Target, a winged helix-turn-helix transcriptional regulator from Bacillota (possibly one domain of it): MNCQTNLKLPLKELSHNGVMNKAKTLDEKLLDLLKEDGNQSAAGLAEIVGSSQRTVQRALRRLMDEGKIEHVGSNRFGHYVIK

Starting nanobody, numbered sequentially along the chain: DVQLVESGGGLVQAGGSLRVSCAASGRTSSIITMGWFRQAPGKEREFVAAINVYNDNTYYADSVKGRFTISRDSAKNTVYLQMNSLKPEDTAVYYCAAARNFRKSGLDRPDFYDYWGQGTQVTVSS

A model of the two together, with the target as the first chain:
Amino acid sequence: MNCQTNLKLPLKELSHNGVMNKAKTLDEKLLDLLKEDGNQSAAGLAEIVGSSQRTVQRALRRLMDEGKIEHVGSNRFGHYVIK
Amino acid sequence: DVQLVESGGGLVQAGGSLRVSCAASGRTSSIITMGWFRQAPGKEREFVAAINVYNDNTYYADSVKGRFTISRDSAKNTVYLQMNSLKPEDTAVYYCAAARNFRKSGLDRPDFYDYWGQGTQVTVSS
């Protein structure tokens, strides 16, 4: 309770039950997918999650800026790893 | 790895309803697409329905649209096929399938799917 939503919120949303916490954000979906296979393109990830490629590219950039993933190797032949 | 086990098949009268289930176990975090195929005697395996587990979008063969509904329970790693208004031509072995990817244009192809169950028989009598 303490970290995610309380305040709340009263939330309505809190809803949770875990309803608010059950739905994964785009960033969480991308992390899960990259944990299973880091050799995925933004276009491929976009098709899986049902978002535009641009939206996924922005999310991948954000995750890298936040230090949660890293792109390893060359731009053409690299892959993502979870930090 | 991933195992798929179907259940709920049986004998039902034409016009009736039946729900089949597919429970996934093992490394289920790798699954992105789940679906149902069916195979009648002497015929090729045909696509019935699929669901994308990341966005819950559903897809159906034309022959079952409006009569069949695919759904899923993520807490149980289970997918369901609710079959209403059943016809004798729906008689088949129903197979659950799962894939480690999603491509809309590939959903109706058996070679897109990485894992298969052993099937459950559905028989619709006149």
């Amino acid at each position: 309770m303490n970290c995610q939503t309380n305040l709340k919120l009263p939330l309505k949303e809190l809803s949770h039950n875990g309803v608010m916490n059950k739905a994964k954000t785009l960033d969480e979906k991308l992390l899960d997918l990259l944990k299973e296979d880091g050799n995925q393109s933004a276009a491929g990830l976009a098709e899986i999650v049902g978002s535009s490629q641009r939206t996924v590219q922005r999310a991948l950039r954000r995750l890298m800026d936040e230090g949660k993933i890293e792109h390893v190797g060359s731009n053409r032949f690299g892959h993502y790893v979870i930090k | 790895d991933v195992q798929l086990v179907e259940s709920g098949g049986g004998l039902v009268q034409a016009g009736g309803s039946l729900r089949v289930s597919c429970a996934a176990s093992g490394r289920t975090s790798s699954i992105i697409t789940m679906g149902w195929f069916r195979q009648a005697p002497g015929k090729e395996r045909e696509f019935v329905a699929a669901i994308n587990v990341y966005n819950d979008n559903t897809y159906y063969a034309d022959s079952v649209k409006g009569r069949f509904t695919i759904s899923r329970d993520s807490a149980k790693n289970t997918v369901y096929l609710q079959m209403n208004s059943l016809k004798p031509e729906d008689t088949a072995v129903y197979y659950c399938a799962a894939a480690r990817n999603f491509r809309k244009s590939g959903l109706d192809r058996p070679d897109f799917y990485d894992y298969w169950g052993q099937g459950t028989q559905v028989t619709v009598s006149s």

All structures and binding effects here are predicted by computer, not measured.

## Position 102

Problem: What does p.Phe102Tyr do in the nanobody's CDR3?

Solution: It is predicted to be neutral. Like phenylalanine, tyrosine rests against target Glu47 and Ile48, so the added hydroxyl appears tolerated. Binder Lys104 loses its backbone hydrogen bond to Glu47, while binder Asn55 gains a bond to the Ile48 backbone, and these may offset each other. The starting design stays.

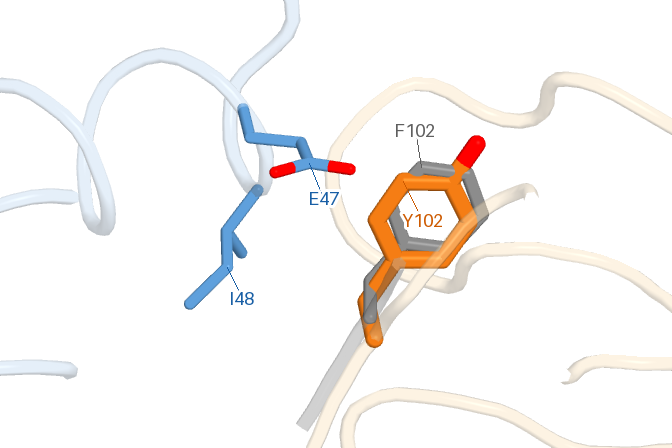
p.Phe102Tyr beside target Glu47 and Ile48, with the old side chain gray, the new one orange and target residues blue. Throughout, dashed lines are the polar contacts of just the one model drawn; the discussion ignores those that don't recur across predictions.

## Position 29

Problem: How does p.Ser29Tyr in CDR1 fare?

Solution: The variant is a far poorer predicted binder and is set aside. Binder Ser29 hydrogen-bonds to target Glu36, but with tyrosine the nanobody cannot be placed reliably. Tyrosine also has a hydroxyl, yet holds it at the end of a large ring, probably too far out to make the same bond.

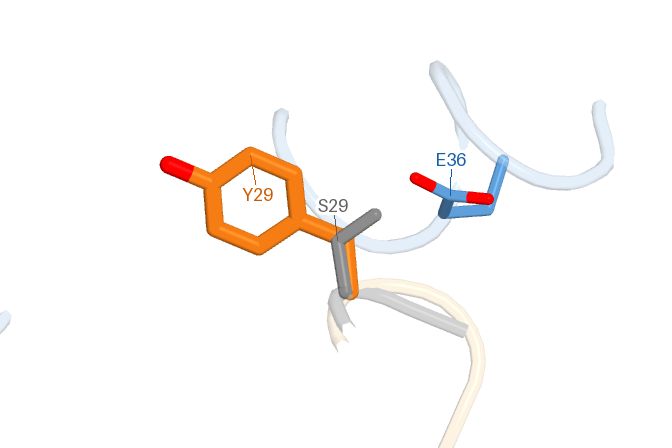
p.Ser29Tyr near target Glu36, overlaid on the earlier pose.

## Positions 103 and 104

Problem: What follows from p.Arg103Pro + p.Lys104Pro in CDR3?

Solution: The pair is computed to be unfavorable and is dropped. Binder position 103 loses its light contact with target Glu47, and Pro104 merely leans on that residue where Lys104 made a backbone hydrogen bond. Proline has no backbone NH to donate, and these mutations also remove positive charge near a glutamate. Either could matter. A new bond from binder Asn55 to the target's Ile48 backbone does not compensate.

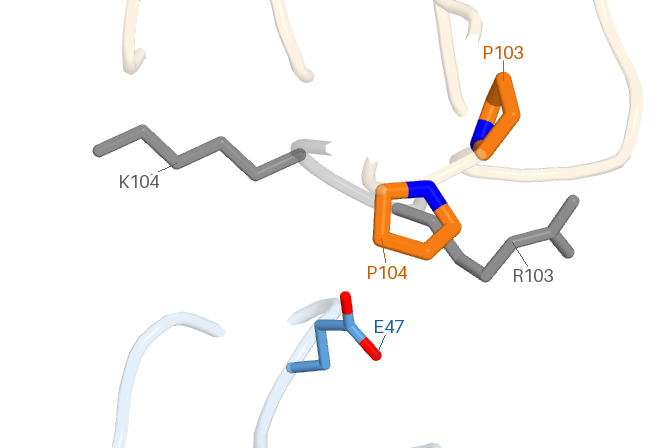
p.Arg103Pro + p.Lys104Pro with target Glu47.

## Positions 30 and 54

Problem: What is the effect of p.Ser30Thr + p.Tyr54Arg, in CDR1 and CDR2?

Solution: Binding is predicted to be much weaker, so neither mutation is kept. No dependable complex emerges. Binder Ser30 only grazes target Glu36, whereas Tyr54 lies against target Lys29, Leu33 and Ile48 and hydrogen-bonds to Lys29 through its backbone. Putting a positive charge on this largely nonpolar patch is the likelier cause, though it is not tested alone.

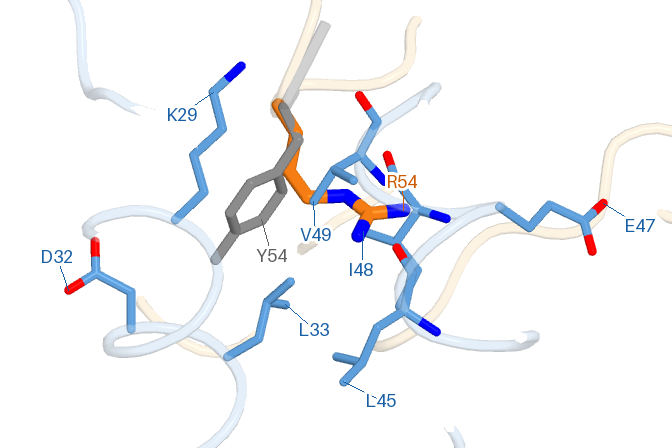
p.Tyr54Arg overlaid on the earlier pose, with target Lys29, Leu33, Ile48 and their neighbors.

## Positions 52 and 101

Problem: How does p.Asn52Ile + p.Asn101Trp, in CDR2 and CDR3, turn out?

Solution: It is predicted to be strongly deleterious and is discarded. The binding arrangement becomes uncertain. Binder Asn52 hydrogen-bonds to the backbone of target Ile48, which an isoleucine side chain cannot do. Binder Asn101 just brushes Ile48, and tryptophan may be too bulky there. The two effects cannot be separated.

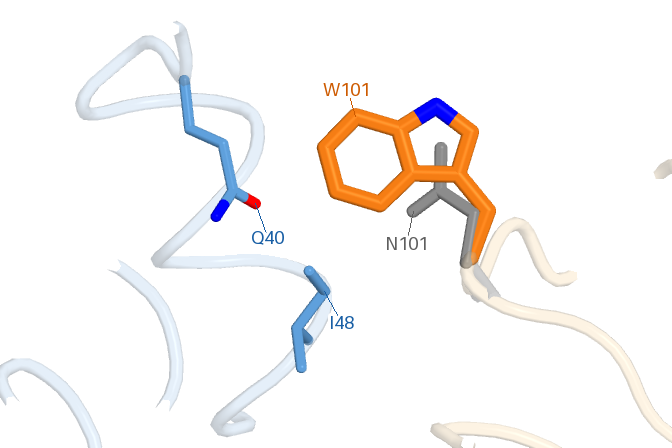
p.Asn101Trp near target Gln40 and Ile48, overlaid on the earlier pose.

## Positions 29, 30 and 102

Problem: What happens with p.Ser29Asn + p.Ser30Asp + p.Phe102Tyr, across CDR1 and CDR3?

Solution: This is a much poorer predicted binder, and the starting design remains. The variant has no trustworthy placement. Since Tyr102 alone is neutral, suspicion falls on CDR1: binder Asn29 may not reproduce serine's hydrogen bond to target Glu36, and binder Asp30 could repel that same carboxylate.

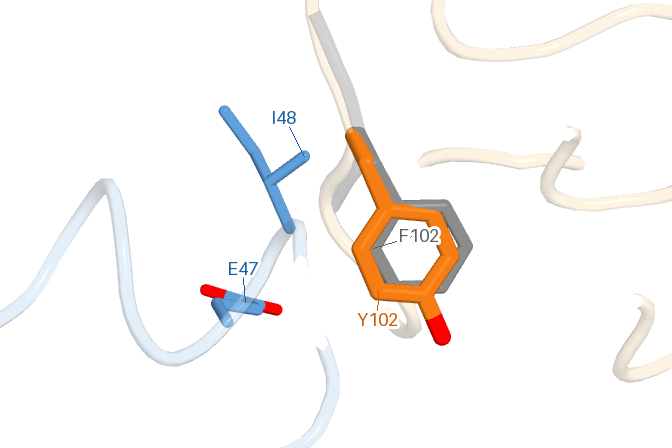
p.Phe102Tyr with target Glu47 and Ile48, overlaid on the earlier pose.

## Positions 29, 54 and 101

Problem: What comes of p.Ser29Met + p.Tyr54Glu + p.Asn101Lys, one mutation in each CDR?

Solution: The combination is computed to be highly unfavorable and is rejected. Its docking is unresolved. Binder Met29 lacks the hydroxyl that bonds to target Glu36, Glu54 replaces the ring covering target Leu33 and Ile48, and Lys101 brings charge near Ile48. Glu54 might pair with target Lys29, but could be repelled by target Asp32. No single mutation can be blamed.

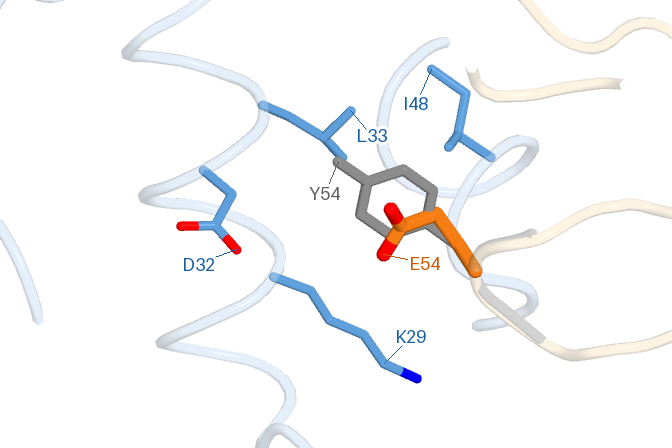
p.Tyr54Glu overlaid on the earlier pose, with target Lys29, Asp32, Leu33 and Ile48.

## Positions 32 and 104

Problem: What does p.Ile32Val + p.Lys104Arg, in CDR1 and CDR3, do?

Solution: The variant is predicted to bind more tightly and becomes the best design so far. Binder Ile32 touches target Leu33 and Ile48, while the shorter valine touches only Ile48. Binder Arg104 retains lysine's positive charge and its backbone hydrogen bond to target Glu47. These contacts offer no obvious reason for the gain, and this variant cannot divide the credit.

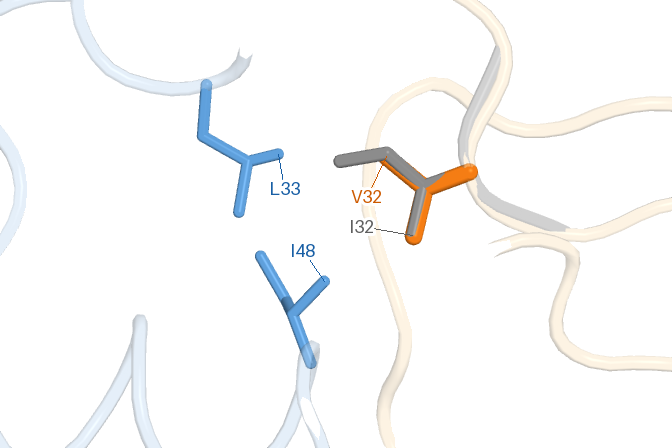
p.Ile32Val with target Leu33 and Ile48, the old binder overlaid on the new pose.

## Position 56

Problem: How does p.Asp56Glu in CDR2 affect the design?

Solution: Predicted binding is essentially unchanged, so Asp56 stays. Neither side chain makes lasting contact with the target, and lengthening an acid that lies outside the interface would be expected to matter little.

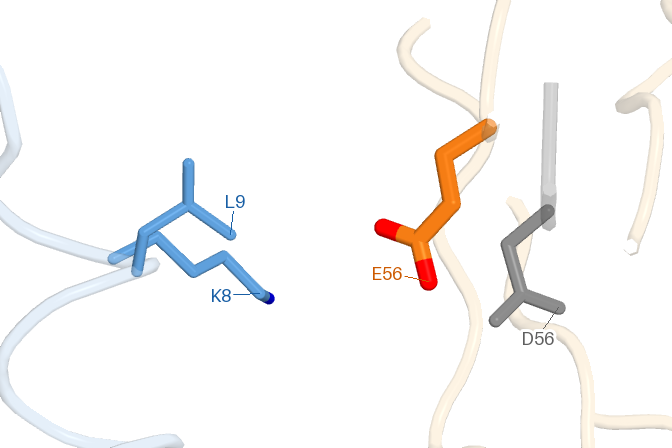
p.Asp56Glu with target Lys8 and Leu9.

## Position 108

Problem: What results from p.Asp108Arg in CDR3?

Solution: The mutation is predicted to be beneficial and is carried forward. Neither residue touches the target consistently, although the nanobody shifts its position. Direct contacts therefore do not explain the gain. Reversing the charge might reshape the loop or suit a site containing target Asp32, Glu36 and Glu47.

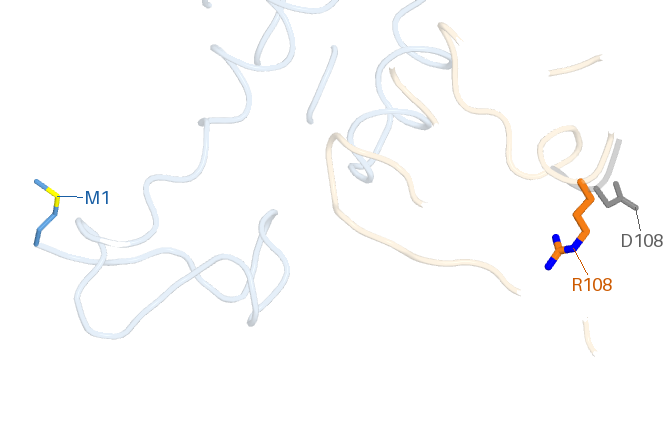
p.Asp108Arg with target Met1.

## Position 32

Problem: How does p.Val32Ile in CDR1 compare with the best design so far?

Solution: It is a poorer predicted binder, so valine stays. Binder Ile32 regains contact with target Leu33 while still touching Ile48, yet the extra contact brings no benefit. The smaller side chain may let its neighbors settle better. This reversal suggests that Val32 contributes to the earlier gain made together with Arg104.

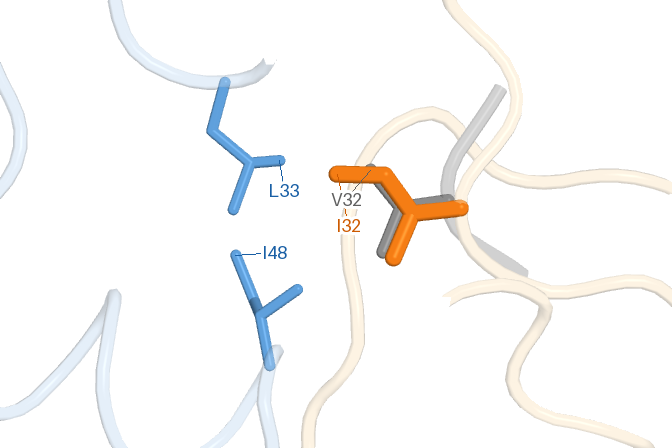
p.Val32Ile beside target Leu33 and Ile48.

## Positions 29, 30 and 103

Problem: What is the outcome of p.Ser29Tyr + p.Ser30Asn + p.Arg103Tyr, in CDR1 and CDR3?

Solution: Predicted binding is far weaker, and the variant is dropped. It cannot be docked with confidence. In the best design so far, binder Arg103 forms a salt bridge with target Glu47, which uncharged tyrosine cannot replace. Both binder serines near target Glu36 are gone too, and Tyr29 alone is already very damaging in the starting design.

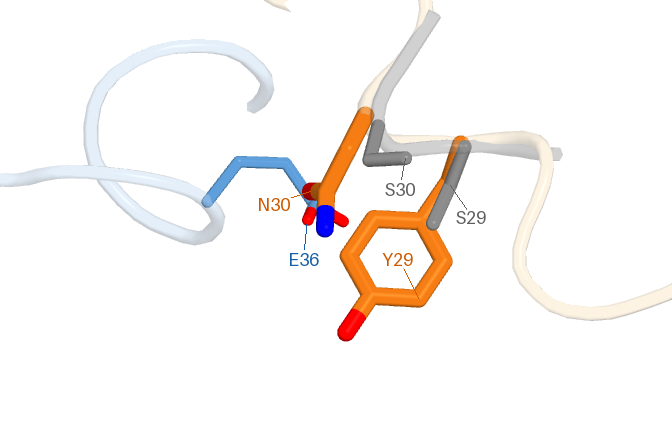
p.Ser29Tyr + p.Ser30Asn near target Glu36, overlaid on the earlier pose.

## Positions 29, 30 and 102

Problem: How does p.Ser29Tyr + p.Ser30Tyr + p.Phe102Arg, in CDR1 and CDR3, fare?

Solution: It is computed to be very unfavorable and is not kept. No reliable binding mode appears. Large rings replace the small binder serines beside target Glu36, and arginine replaces the ring resting on target Glu47 and Ile48. Arginine could in principle pair with Glu47, but any such benefit fails to rescue a variant carrying Tyr29.

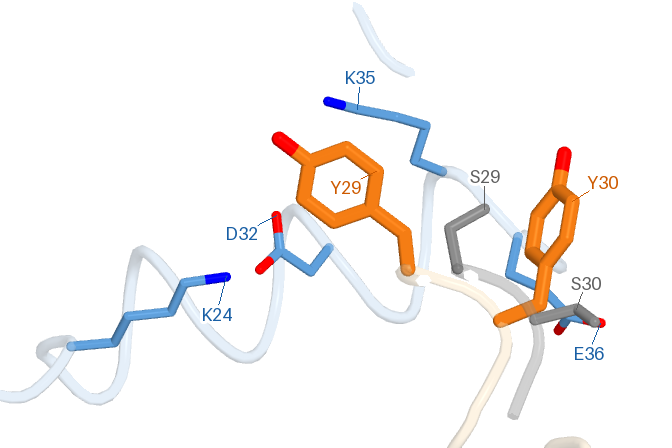
p.Ser29Tyr + p.Ser30Tyr with target Lys24, Asp32, Lys35 and Glu36.

## Positions 101 and 104

Problem: What does p.Asn101Arg + p.Arg104Tyr do in CDR3?

Solution: The pair is predicted to be strongly deleterious and is set aside. Binder position 101 loses its slight contact with target Ile48, the nanobody shifts, and binder Phe102 comes away from Ile48. Tyr104 keeps the backbone hydrogen bond to target Glu47, and binder Asn55 gains one to the Ile48 backbone. The lost nonpolar contact or the missing charge at 104 may outweigh those bonds.

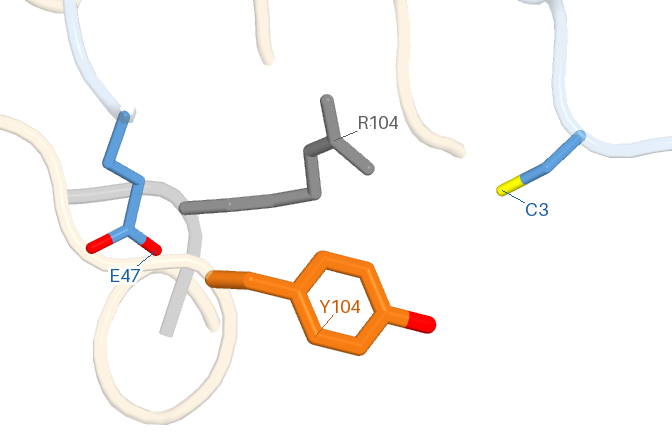
p.Arg104Tyr with target Cys3 and Glu47.

## Position 108

Problem: What is the effect of p.Arg108Pro in CDR3?

Solution: The variant is predicted to bind more weakly, so arginine remains. Neither residue holds a contact with the target, leaving the cause unclear. Arginine now outperforms both aspartate and proline here, consistent with an indirect role for its charge or for loop shape.

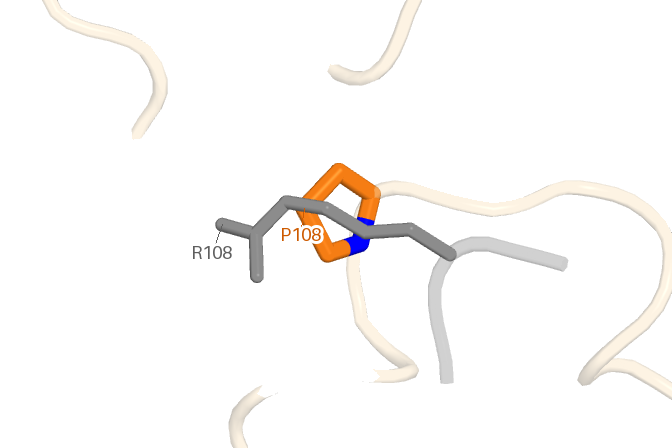
p.Arg108Pro, with no target residue close enough to draw.

## Positions 53, 55 and 113

Problem: What follows from p.Val53Phe + p.Asn55Ser + p.Tyr113Trp, in CDR2 and CDR3?

Solution: This is a better predicted binder and becomes the best design so far. Binder positions 53 and 113 make no persistent target contact before or after, and Ser55 skims target Ile48, Val49 and Gly50 just as asparagine does. However, the nanobody shifts, and its Tyr54 now also reaches Val49. That wider nonpolar contact may explain the gain, which cannot be assigned to any one mutation.

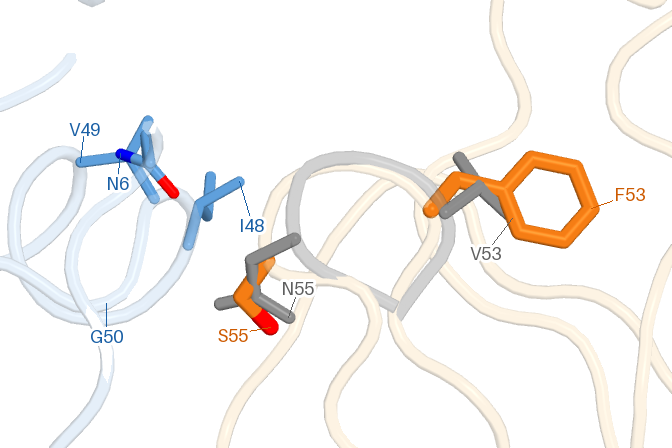
p.Val53Phe + p.Asn55Ser with target Asn6, Ile48, Val49 and Gly50, the old binder overlaid on the new pose.

## Positions 30 and 103

Problem: How does p.Ser30His + p.Arg103His, in CDR1 and CDR3, turn out?

Solution: It is computed to be unfavorable and is not adopted. Binder His30 presses against target Glu36, which serine only grazes. Binder His103 hydrogen-bonds to target Glu47, where arginine by now only brushes Gly44, Glu47 and Ile48. But the nanobody moves, and its Arg27 loses a salt bridge to Glu36, plausibly costing more than the new contacts provide.

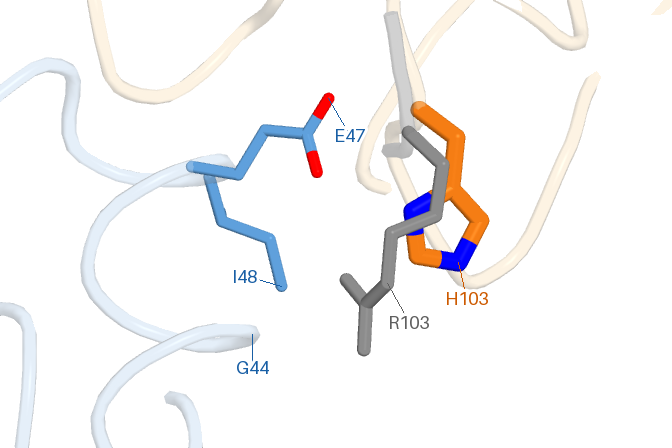
p.Arg103His with target Gly44, Glu47 and Ile48.

## Position 52

Problem: What happens with p.Asn52Arg in CDR2?

Solution: The variant is predicted to bind far more weakly and is discarded. Its placement on the target is uncertain. Binder Asn52 uses a short polar side chain to hydrogen-bond to the backbone of target Ile48. Arginine can donate hydrogen bonds too, but is probably too long for this spot. The earlier result with Ile52 likewise fits a need for compact polarity.

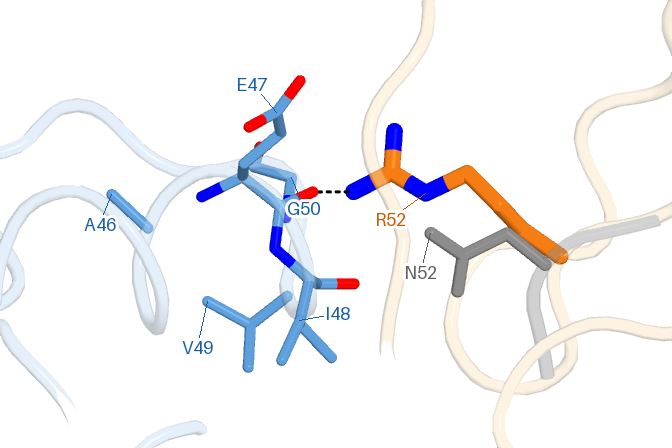
p.Asn52Arg with target residues Ala46 through Gly50.

## The final design

The overall best carries p.Ile32Val + p.Val53Phe + p.Asn55Ser + p.Lys104Arg + p.Asp108Arg + p.Tyr113Trp. It is a far better predicted binder than the starting design, with a confidently modelled interface.

Final sequence: DVQLVESGGGLVQAGGSLRVSCAASGRTSSIVTMGWFRQAPGKEREFVAAINFYSDNTYYADSVKGRFTISRDSAKNTVYLQMNSLKPEDTAVYYCAAARNFRRSGLRRPDFWDYWGQGTQVTVSS

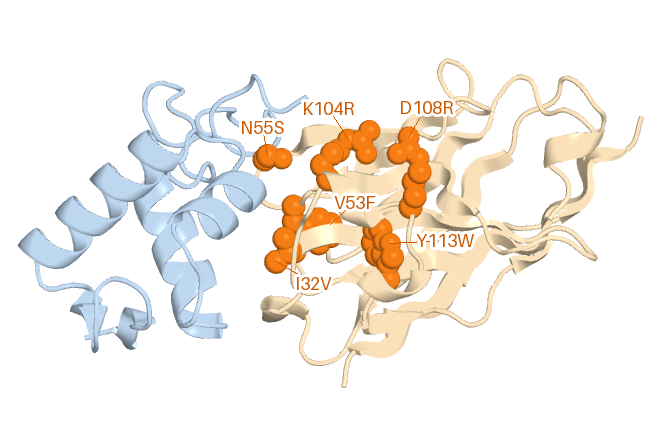
The final complex, with the target pale blue, the binder pale orange and side chains that differ from the start as orange spheres.

## What the target wants

The predictions favor covering the target's helical patch around Leu33, Ile48 and Val49 with nonpolar side chains. Binder Tyr54 spans it and also engages target Lys29. Binder position 32 prefers valine to isoleucine against Ile48, and position 102 suits an aromatic ring against Glu47 and Ile48, with phenylalanine and tyrosine comparable in the starting design.

Around this patch, they favor small polar residues: binder Ser29 for target Glu36, and binder Asn52 for the Ile48 backbone. Binder Arg27 adds a salt bridge to Glu36, and Arg104 holds target Glu47 through a backbone hydrogen bond. Binder Arg108 helps without steady contact, while Phe53, Ser55 and Trp113 are supported only as a group.

The clearest things to avoid are long or bulky side chains at binder positions 29 and 52, and proline at 108. Charge at 54, larger residues at 30 or 101, and prolines at 103 and 104 also look risky, though they appear only in combinations. Added contacts do not by themselves mean tighter predicted binding.